# Nanobody variants against a bacterial ATP-binding protein

The nanobody covered a patch of a bacterial ATP-binding protein where largely hydrophobic strand residues lay between loops bearing acidic side chains.

Target sequence: MQQGESLTLEFKSDAKCLPDCDLIAAVVSLANTNGGSLILGVEGSGEVTGLHRKHQSMQGLSAFIANKTTPPVFVEVIGHQLDDCTIAQIIVQKSRQLISTSEDLLQHRRFVVA

Starting nanobody: QVQLVESGGGLVQAGDSLTLSCAASGRSISRYSMGWFRQHPGKEREFVASILRNVDLAYYADSVKGRFTISRDDVKNMVYLQMNSLKPEDTAVYYCAAKRRVSFRTGAEDYDYWGQGTQVTVSS

Structure prediction before any mutation:
Amino acid sequence: MQQGESLTLEFKSDAKCLPDCDLIAAVVSLANTNGGSLILGVEGSGEVTGLHRKHQSMQGLSAFIANKTTPPVFVEVIGHQLDDCTIAQIIVQKSRQLISTSEDLLQHRRFVVA
Amino acid sequence: QVQLVESGGGLVQAGDSLTLSCAASGRSISRYSMGWFRQHPGKEREFVASILRNVDLAYYADSVKGRFTISRDDVKNMVYLQMNSLKPEDTAVYYCAAKRRVSFRTGAEDYDYWGQGTQVTVSS
Repeated sequence: MQQGESLTLEFKSDAKCLPDCDLIAAVVSLANTNGGSLILGVEGSGEVTGLHRKHQSMQGLSAFIANKTTPPVFVEVIGHQLDDCTIAQIIVQKSRQLISTSEDLLQHRRFVVA
Repeated sequence: QVQLVESGGGLVQAGDSLTLSCAASGRSISRYSMGWFRQHPGKEREFVASILRNVDLAYYADSVKGRFTISRDDVKNMVYLQMNSLKPEDTAVYYCAAKRRVSFRTGAEDYDYWGQGTQVTVSS
């Protein structure tokens, strides 16, 4: 029986403290496609650089993501201690419904309309 | 230095499953991120799967996602590759590899230690 989330891993650097909007956009993208894990603290090359100092606690992250998505996306968050740093794994299930951001009808779309 | 020996290869039919094993000796694999690569005839080794040192986090080449599962048993000093729903395109020599670095890089050049390989042949 196939259970659980997709094996897709998406990497996002947190070296420059990943903006909330980029985090939410990545979660929405996974939810609207095949699900998977968003891995924070890893460069696009696969290099592990770790979480930014401001993101060392992922407390409240799942609630924050749910509040910023419509319909709400409920994720599981796992911290992984690797040698000298921590990375975060955000597990996103594929959604049956199309997910959008609660706050943002896409700055790109408003730019294009104007 | 760690020595790696693969086993479990063979001839199977498309749709079959096969488990590869990698026995490590000389050093505990707990010191390494472990991976599987494969080499098709006349081509360079390509990344298949890796599992990080000290955490249960694995990643896969797109061509095998959902069909292959890497696992490790640091107590038995073993690495496994469960290959399900095999396709003729999976025909290759499969290599177990180890690196000390914790990264999600997929290049063969990042791996320091290699087994001798085991042949997997998938007939249609």

All structures and changes in binding described here were computed, not measured. Numbering is sequential along each chain and follows no antibody scheme.

At the start, binder F104 in CDR3 lay against target L9, F11, I39, V42 and their neighbours, while binder R101 and R105 formed salt bridges with target E47. In CDR2, R53 paired with target D83, V55 rested on target L82, and Y59 on target L9. Each mutant was made from the current lead, initially this design, and compared with it. Replacements were carried forward only when a mutant became the lead.

1. R53Y+L57D came out far behind in the prediction. Binder R53 had paired with target D83, and L57 had grazed target H80, I87 and Q89. The mutant could not be placed reliably, but removing a positive charge and adding a negative one may have suited this acidic target poorly.

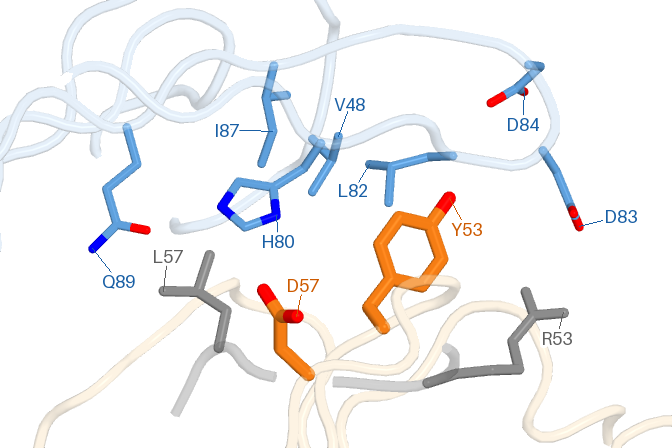
R53Y+L57D, with old side chains in gray, new ones in orange, and target residues including H80, D83 and Q89 in blue. Dashes in these pictures mark polar contacts in a single prediction; the description keeps to bonds found in a majority of the models.

2. With L52P+R53S, predicted affinity fell. Binder position 52 made no lasting contact before or after, whereas the short, neutral serine at 53 gave up the salt bridge to target D83. That loss was a likely cause, though proline could also have strained CDR2.

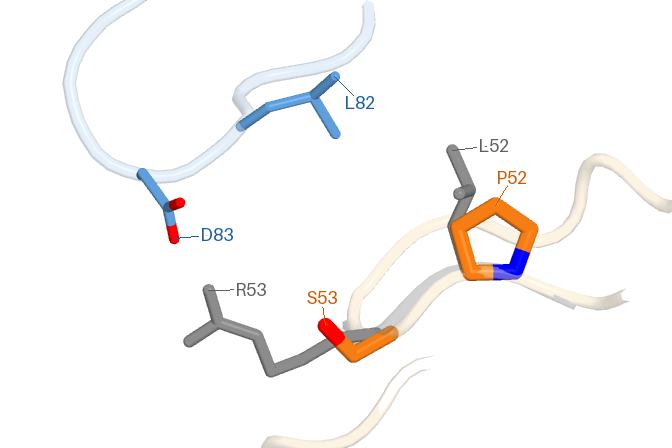
L52P+R53S beside target L82 and D83.

3. V102N+S103N strengthened the modelled interaction and became the current lead. Binder V102 had leaned on target L82; N102 made a backbone hydrogen bond with target D83. Position 103 stayed in light contact, and binder L57 and Y59 picked up target H80 and F11, respectively. The new bond may have helped, but neither replacement was tested alone.

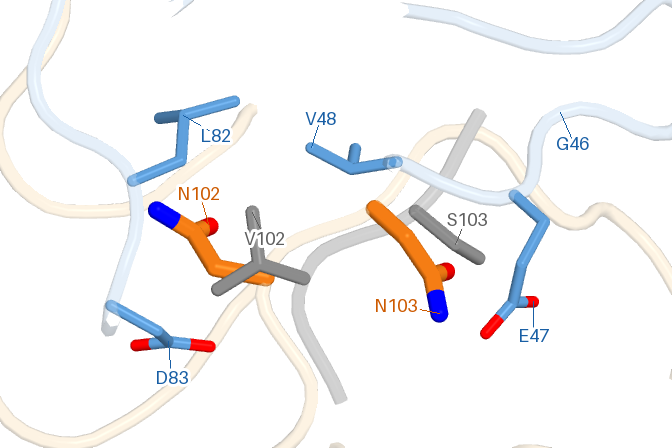
V102N+S103N with target G46, V48, L82 and D83.

4. L57I+R105L raised predicted affinity, and both replacements were kept. Binder I57 retained the contact with target H80 and added Q89. Binder L105 gave up arginine's salt bridge to target E47 but lay along target S45, G46 and E47, suggesting that this loop could be covered without pairing its charge.

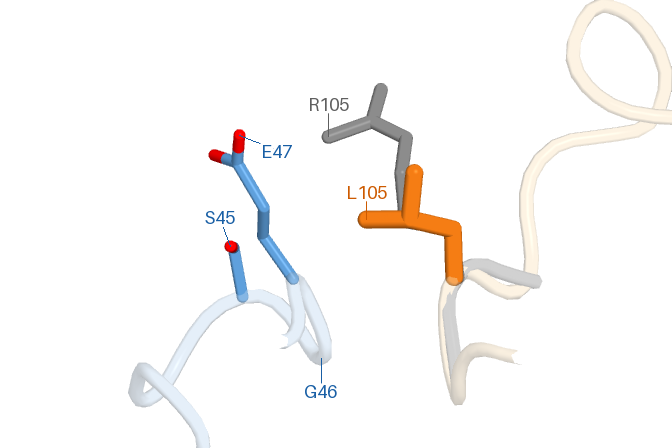
R105L against target S45, G46 and E47.

5. I57G+Y59T+L105V was expected to hurt badly. All three side chains shrank: position 57 let go of target H80 and Q89, 59 only brushed target L9 and F11, and 105 lost target S45. The nanobody shifted and both bonds to target D83 disappeared, perhaps because the missing bulk had held it in place.

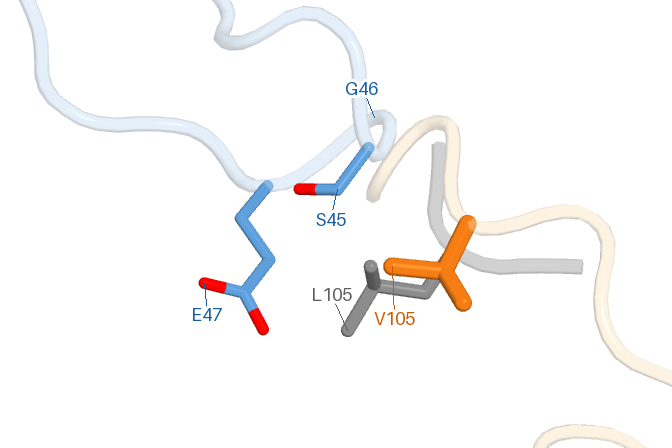
L105V beside target S45, G46 and E47.

6. Predicted affinity fell steeply with F104L+L105R. Binder F104 had nestled among target L9, F11 and V42, its backbone hydrogen-bonded to that of target G46. The mutant had no dependable binding position. Since arginine at 105 had been compatible with the earlier leads, suspicion fell mainly on the lost ring.

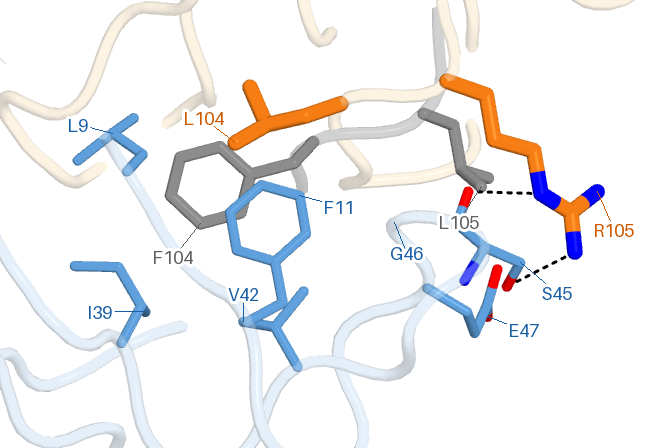
F104L+L105R with target L9, F11, V42, G46 and E47.

7. R53G+V55L made the modelled interaction much weaker. Binder L55 touched target H80 and L82 as valine had, but G53 could not replace the salt bridge to target D83, and binder L52 came off target L82. Glycine may have loosened the loop as well as removing its charge.

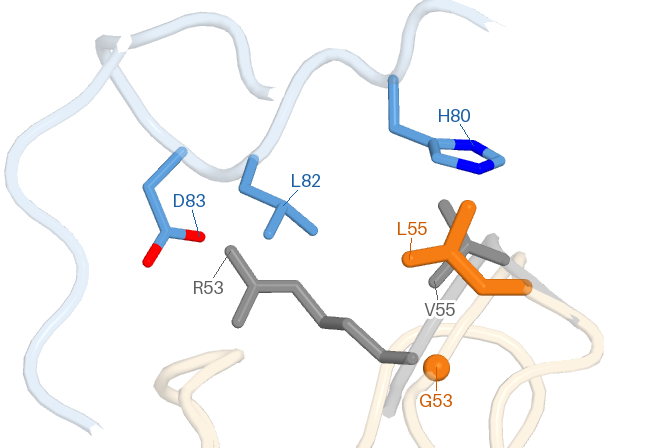
R53G+V55L near target H80, L82 and D83.

8. R53Y+V55S+F104Q finished far behind the current lead in the prediction. Binder Y53 offered target D83 a hydrogen bond in place of a salt bridge, and S55 lost target L82. In a shifted complex, binder Q104 bonded to the backbone of target E47 and left the hydrophobic patch. The new polar contacts apparently could not compensate.

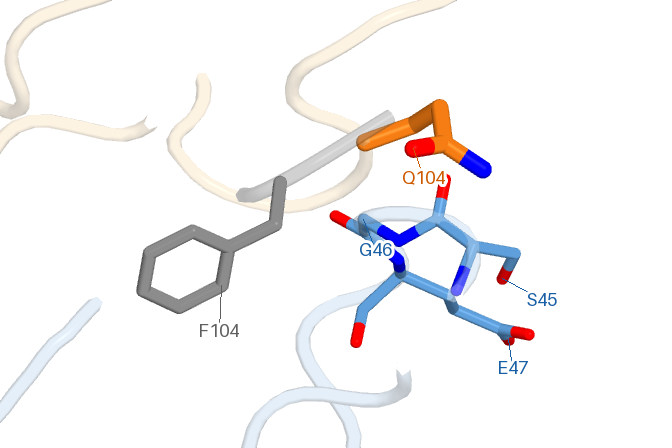
F104Q near target S45, G46 and E47, with the old binder laid onto the new pose.

9. N102R+N103Q sharply lowered predicted affinity. In the current lead, binder N102 touched target L82 and bonded with D83, while binder N103 lay by target V48. The longer side chains may not have fitted, but no trustworthy complex emerged to show this.

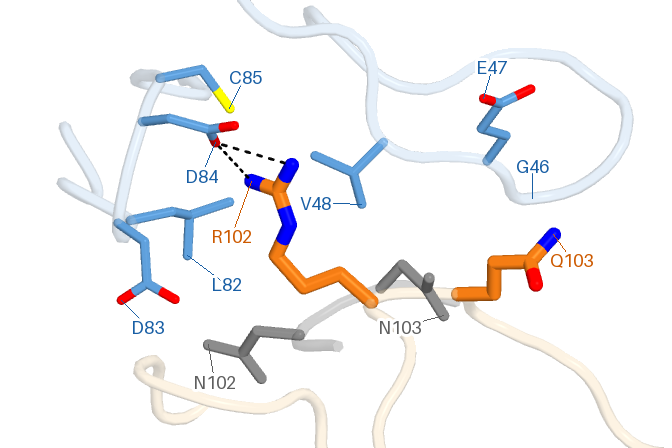
N102R+N103Q with target V48, L82 and D83.

10. N54D+D56G+D112E came out ahead in the prediction and became the current lead. None of these binder positions had held a steady contact. Now D54 made a backbone hydrogen bond with target Q2, G56 skimmed target Q2 and G4, and E112 remained unengaged. Binder I51, A58 and Y60 also gained contacts on the target's N-terminal segment, although I57 lost target Q89. Glycine may have made room for that segment, but its contribution was not isolated.

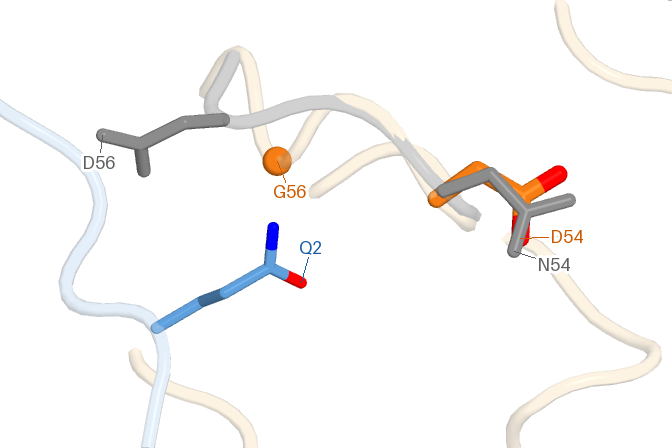
N54D+D56G beside target Q2.

11. D54N+A58G left predicted affinity essentially unchanged and was not kept. Binder N54 preserved the backbone bond with target Q2, so that bond evidently needed no negative charge. Binder G58 had less contact with target G4, a loss possibly offset by binder Y60 settling against target G4 and E5.

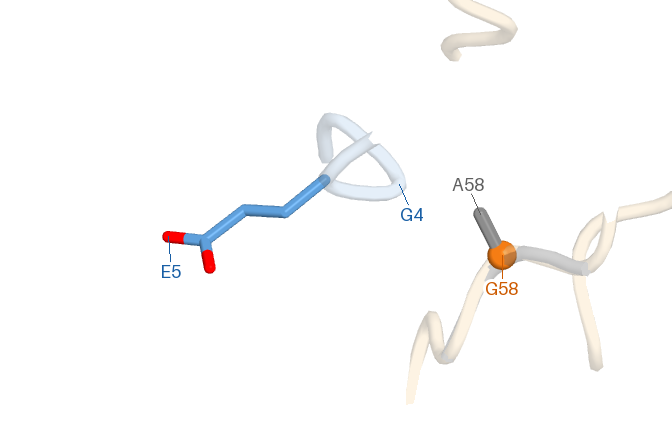
A58G beside target G4 and E5.

12. The modelled interaction got far weaker with I57L+F104L. Binder I57 had touched target L9 and H80, and F104 had filled the adjoining hydrophobic patch; the mutant's contacts could not be established. Leucine at 57 had served in earlier leads, which again pointed to leucine being a poor substitute for the broad ring at 104.

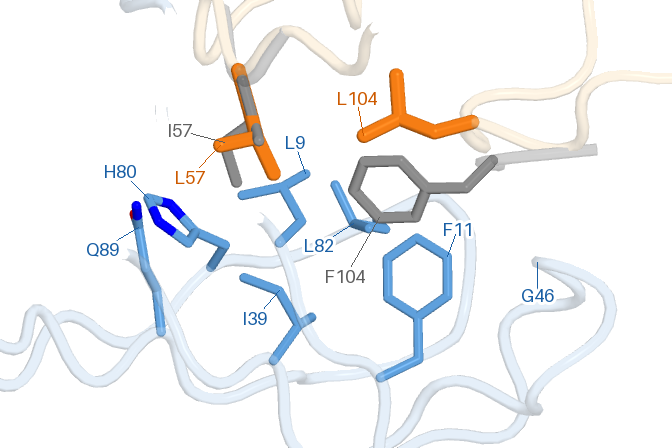
I57L+F104L laid onto the earlier design's pose, with target L9, F11, G46 and H80.

13. G56R+F104N brought a large drop in predicted affinity. Small, polar N104 only skirted target S45 to V48, and R56 found no lasting partner. The nanobody moved, and binder I51, D54 and A58 lost their contacts with target Q2 and G4. Either the missing ring or the added bulk at 56 could have contributed.

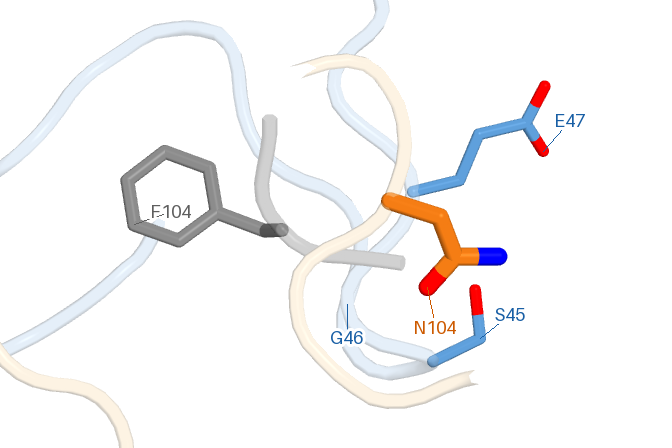
F104N near target S45, G46 and E47, with the old binder superimposed on the new pose.

14. D54T+R101Q was expected to hurt. Binder T54 kept the backbone bond with target Q2. Binder R101 had been at the edge of target D83, whereas Q101 made no steady contact, and neighbouring N102 lost its bond to that aspartate. Arginine may have helped through its charge or by positioning CDR3.

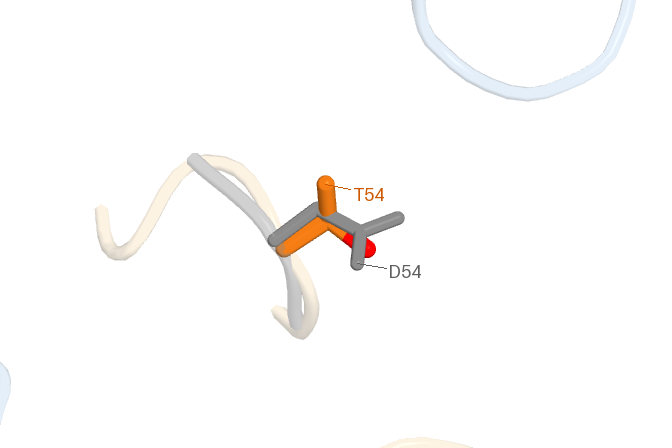
D54T, with no target residue close enough to be drawn.

15. I51P+R101T fell far behind in the prediction. Binder I51 had rested on target Q2, and R101 had lightly touched target D83. With no reliable placement for the mutant, the contacts left the size of the drop unexplained, though proline could have distorted the base of CDR2.

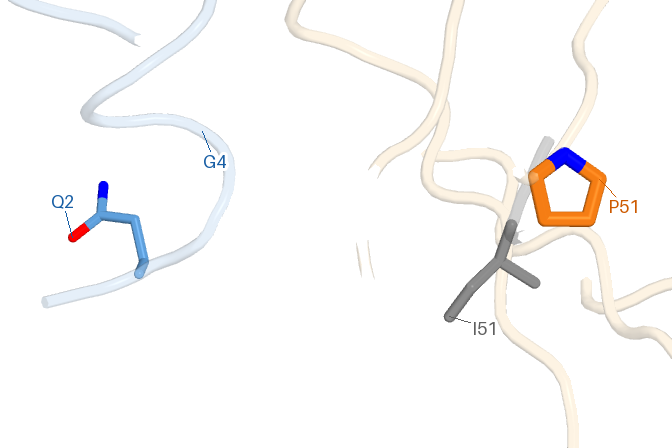
I51P near target Q2 and G4.

16. L52I+R53Y+L105M greatly weakened the modelled interaction. Binder I52 and M105 kept the partners of the leucines they replaced. The clearest change was at target D83, where the salt bridge became a hydrogen bond from Y53 and the bond from binder N102 vanished, making that site the likeliest source of the loss.

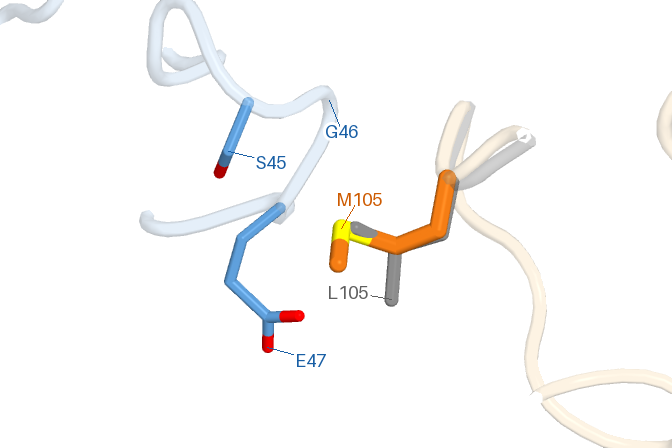
L105M against target S45, G46 and E47.

17. R53Y+L105F was expected to hurt severely. Binder F105 still covered target S45 to E47, but Y53 hardly reached target D83, and binder Y59 lost target F11. Once more, neutral tyrosine seemed unable to stand in for arginine.

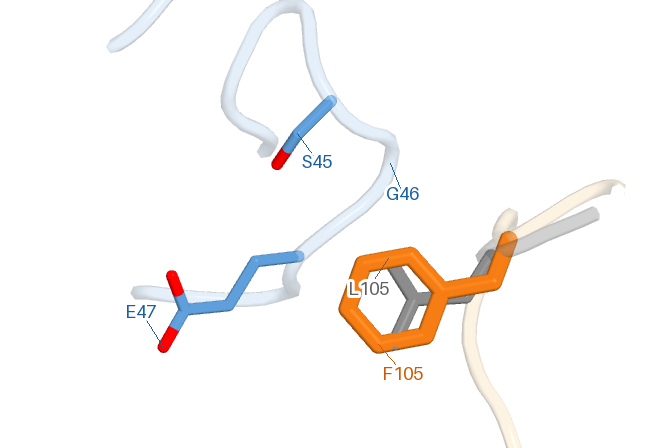
L105F against target S45, G46 and E47.

18. With R53G+V55T+N103K, predicted affinity dropped a long way. Binder G53 lost target D83, the more polar T55 lost target L82, and K103 stayed peripheral, forming no salt bridge with target E47. Binder L105 also slipped off target S45 and E47, so several losses probably added up.

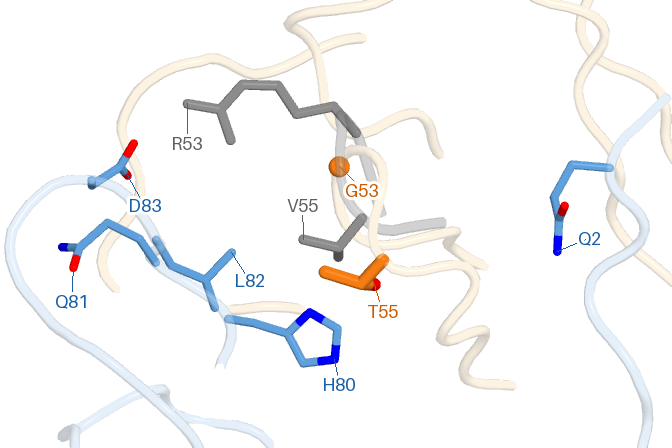
R53G+V55T with target H80, L82 and D83.

19. V55I+E112D came out behind in the prediction. Binder I55 met target H80 and L82 just as valine had, and position 112 had no steady contact in either form. The contacts did not explain the result.

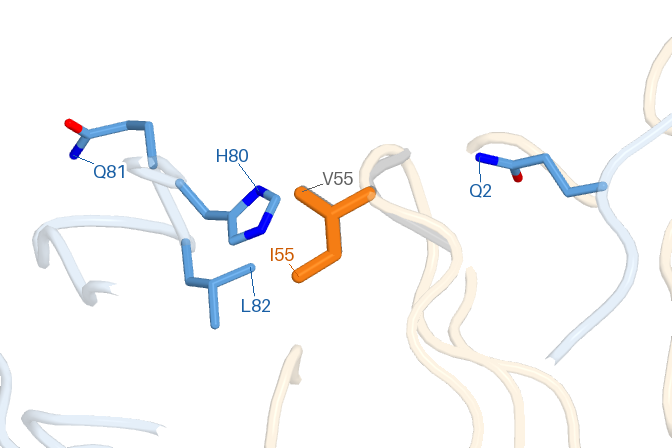
V55I near target Q2, H80 and L82.

The best design overall was mutant 10, which carried N54D+D56G+L57I+V102N+S103N+R105L+D112E and came out far ahead of the start in the prediction. Its interface was modelled with confidence and included framework contacts, among them backbone hydrogen bonds from binder I70 and R72 to target G4 and Q2.

Final nanobody: QVQLVESGGGLVQAGDSLTLSCAASGRSISRYSMGWFRQHPGKEREFVASILRDVGIAYYADSVKGRFTISRDDVKNMVYLQMNSLKPEDTAVYYCAAKRRNNFLTGAEDYEYWGQGTQVTVSS

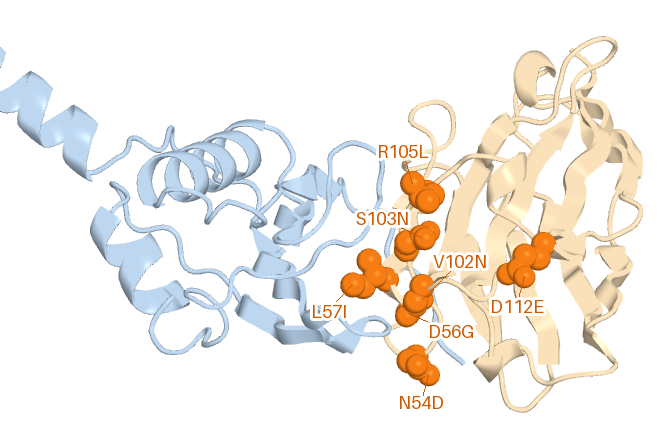
The final complex, with the target in pale blue, the binder in pale orange, and side chains that differ from the start as orange spheres.

The predictions favored two binder anchors: a positively charged arginine at 53 facing target D83, and a phenylalanine at 104 against target L9, F11, V42 and G46. Every mutant that replaced either fell behind, although each also carried other replacements. Around the anchors, the favored binder had V55 on target H80 and L82, I57 on target L9 and H80, Y59 on target L9 and F11, and L105 along target S45 to E47. It also kept R101, bonded to target D83 through N102, and had a CDR2 with G56 that accommodated the target's N-terminus. The predictions argued against combinations that shrank the hydrophobic side chains or made them polar, put proline at 51 or 52, or lengthened the side chains at 102 and 103.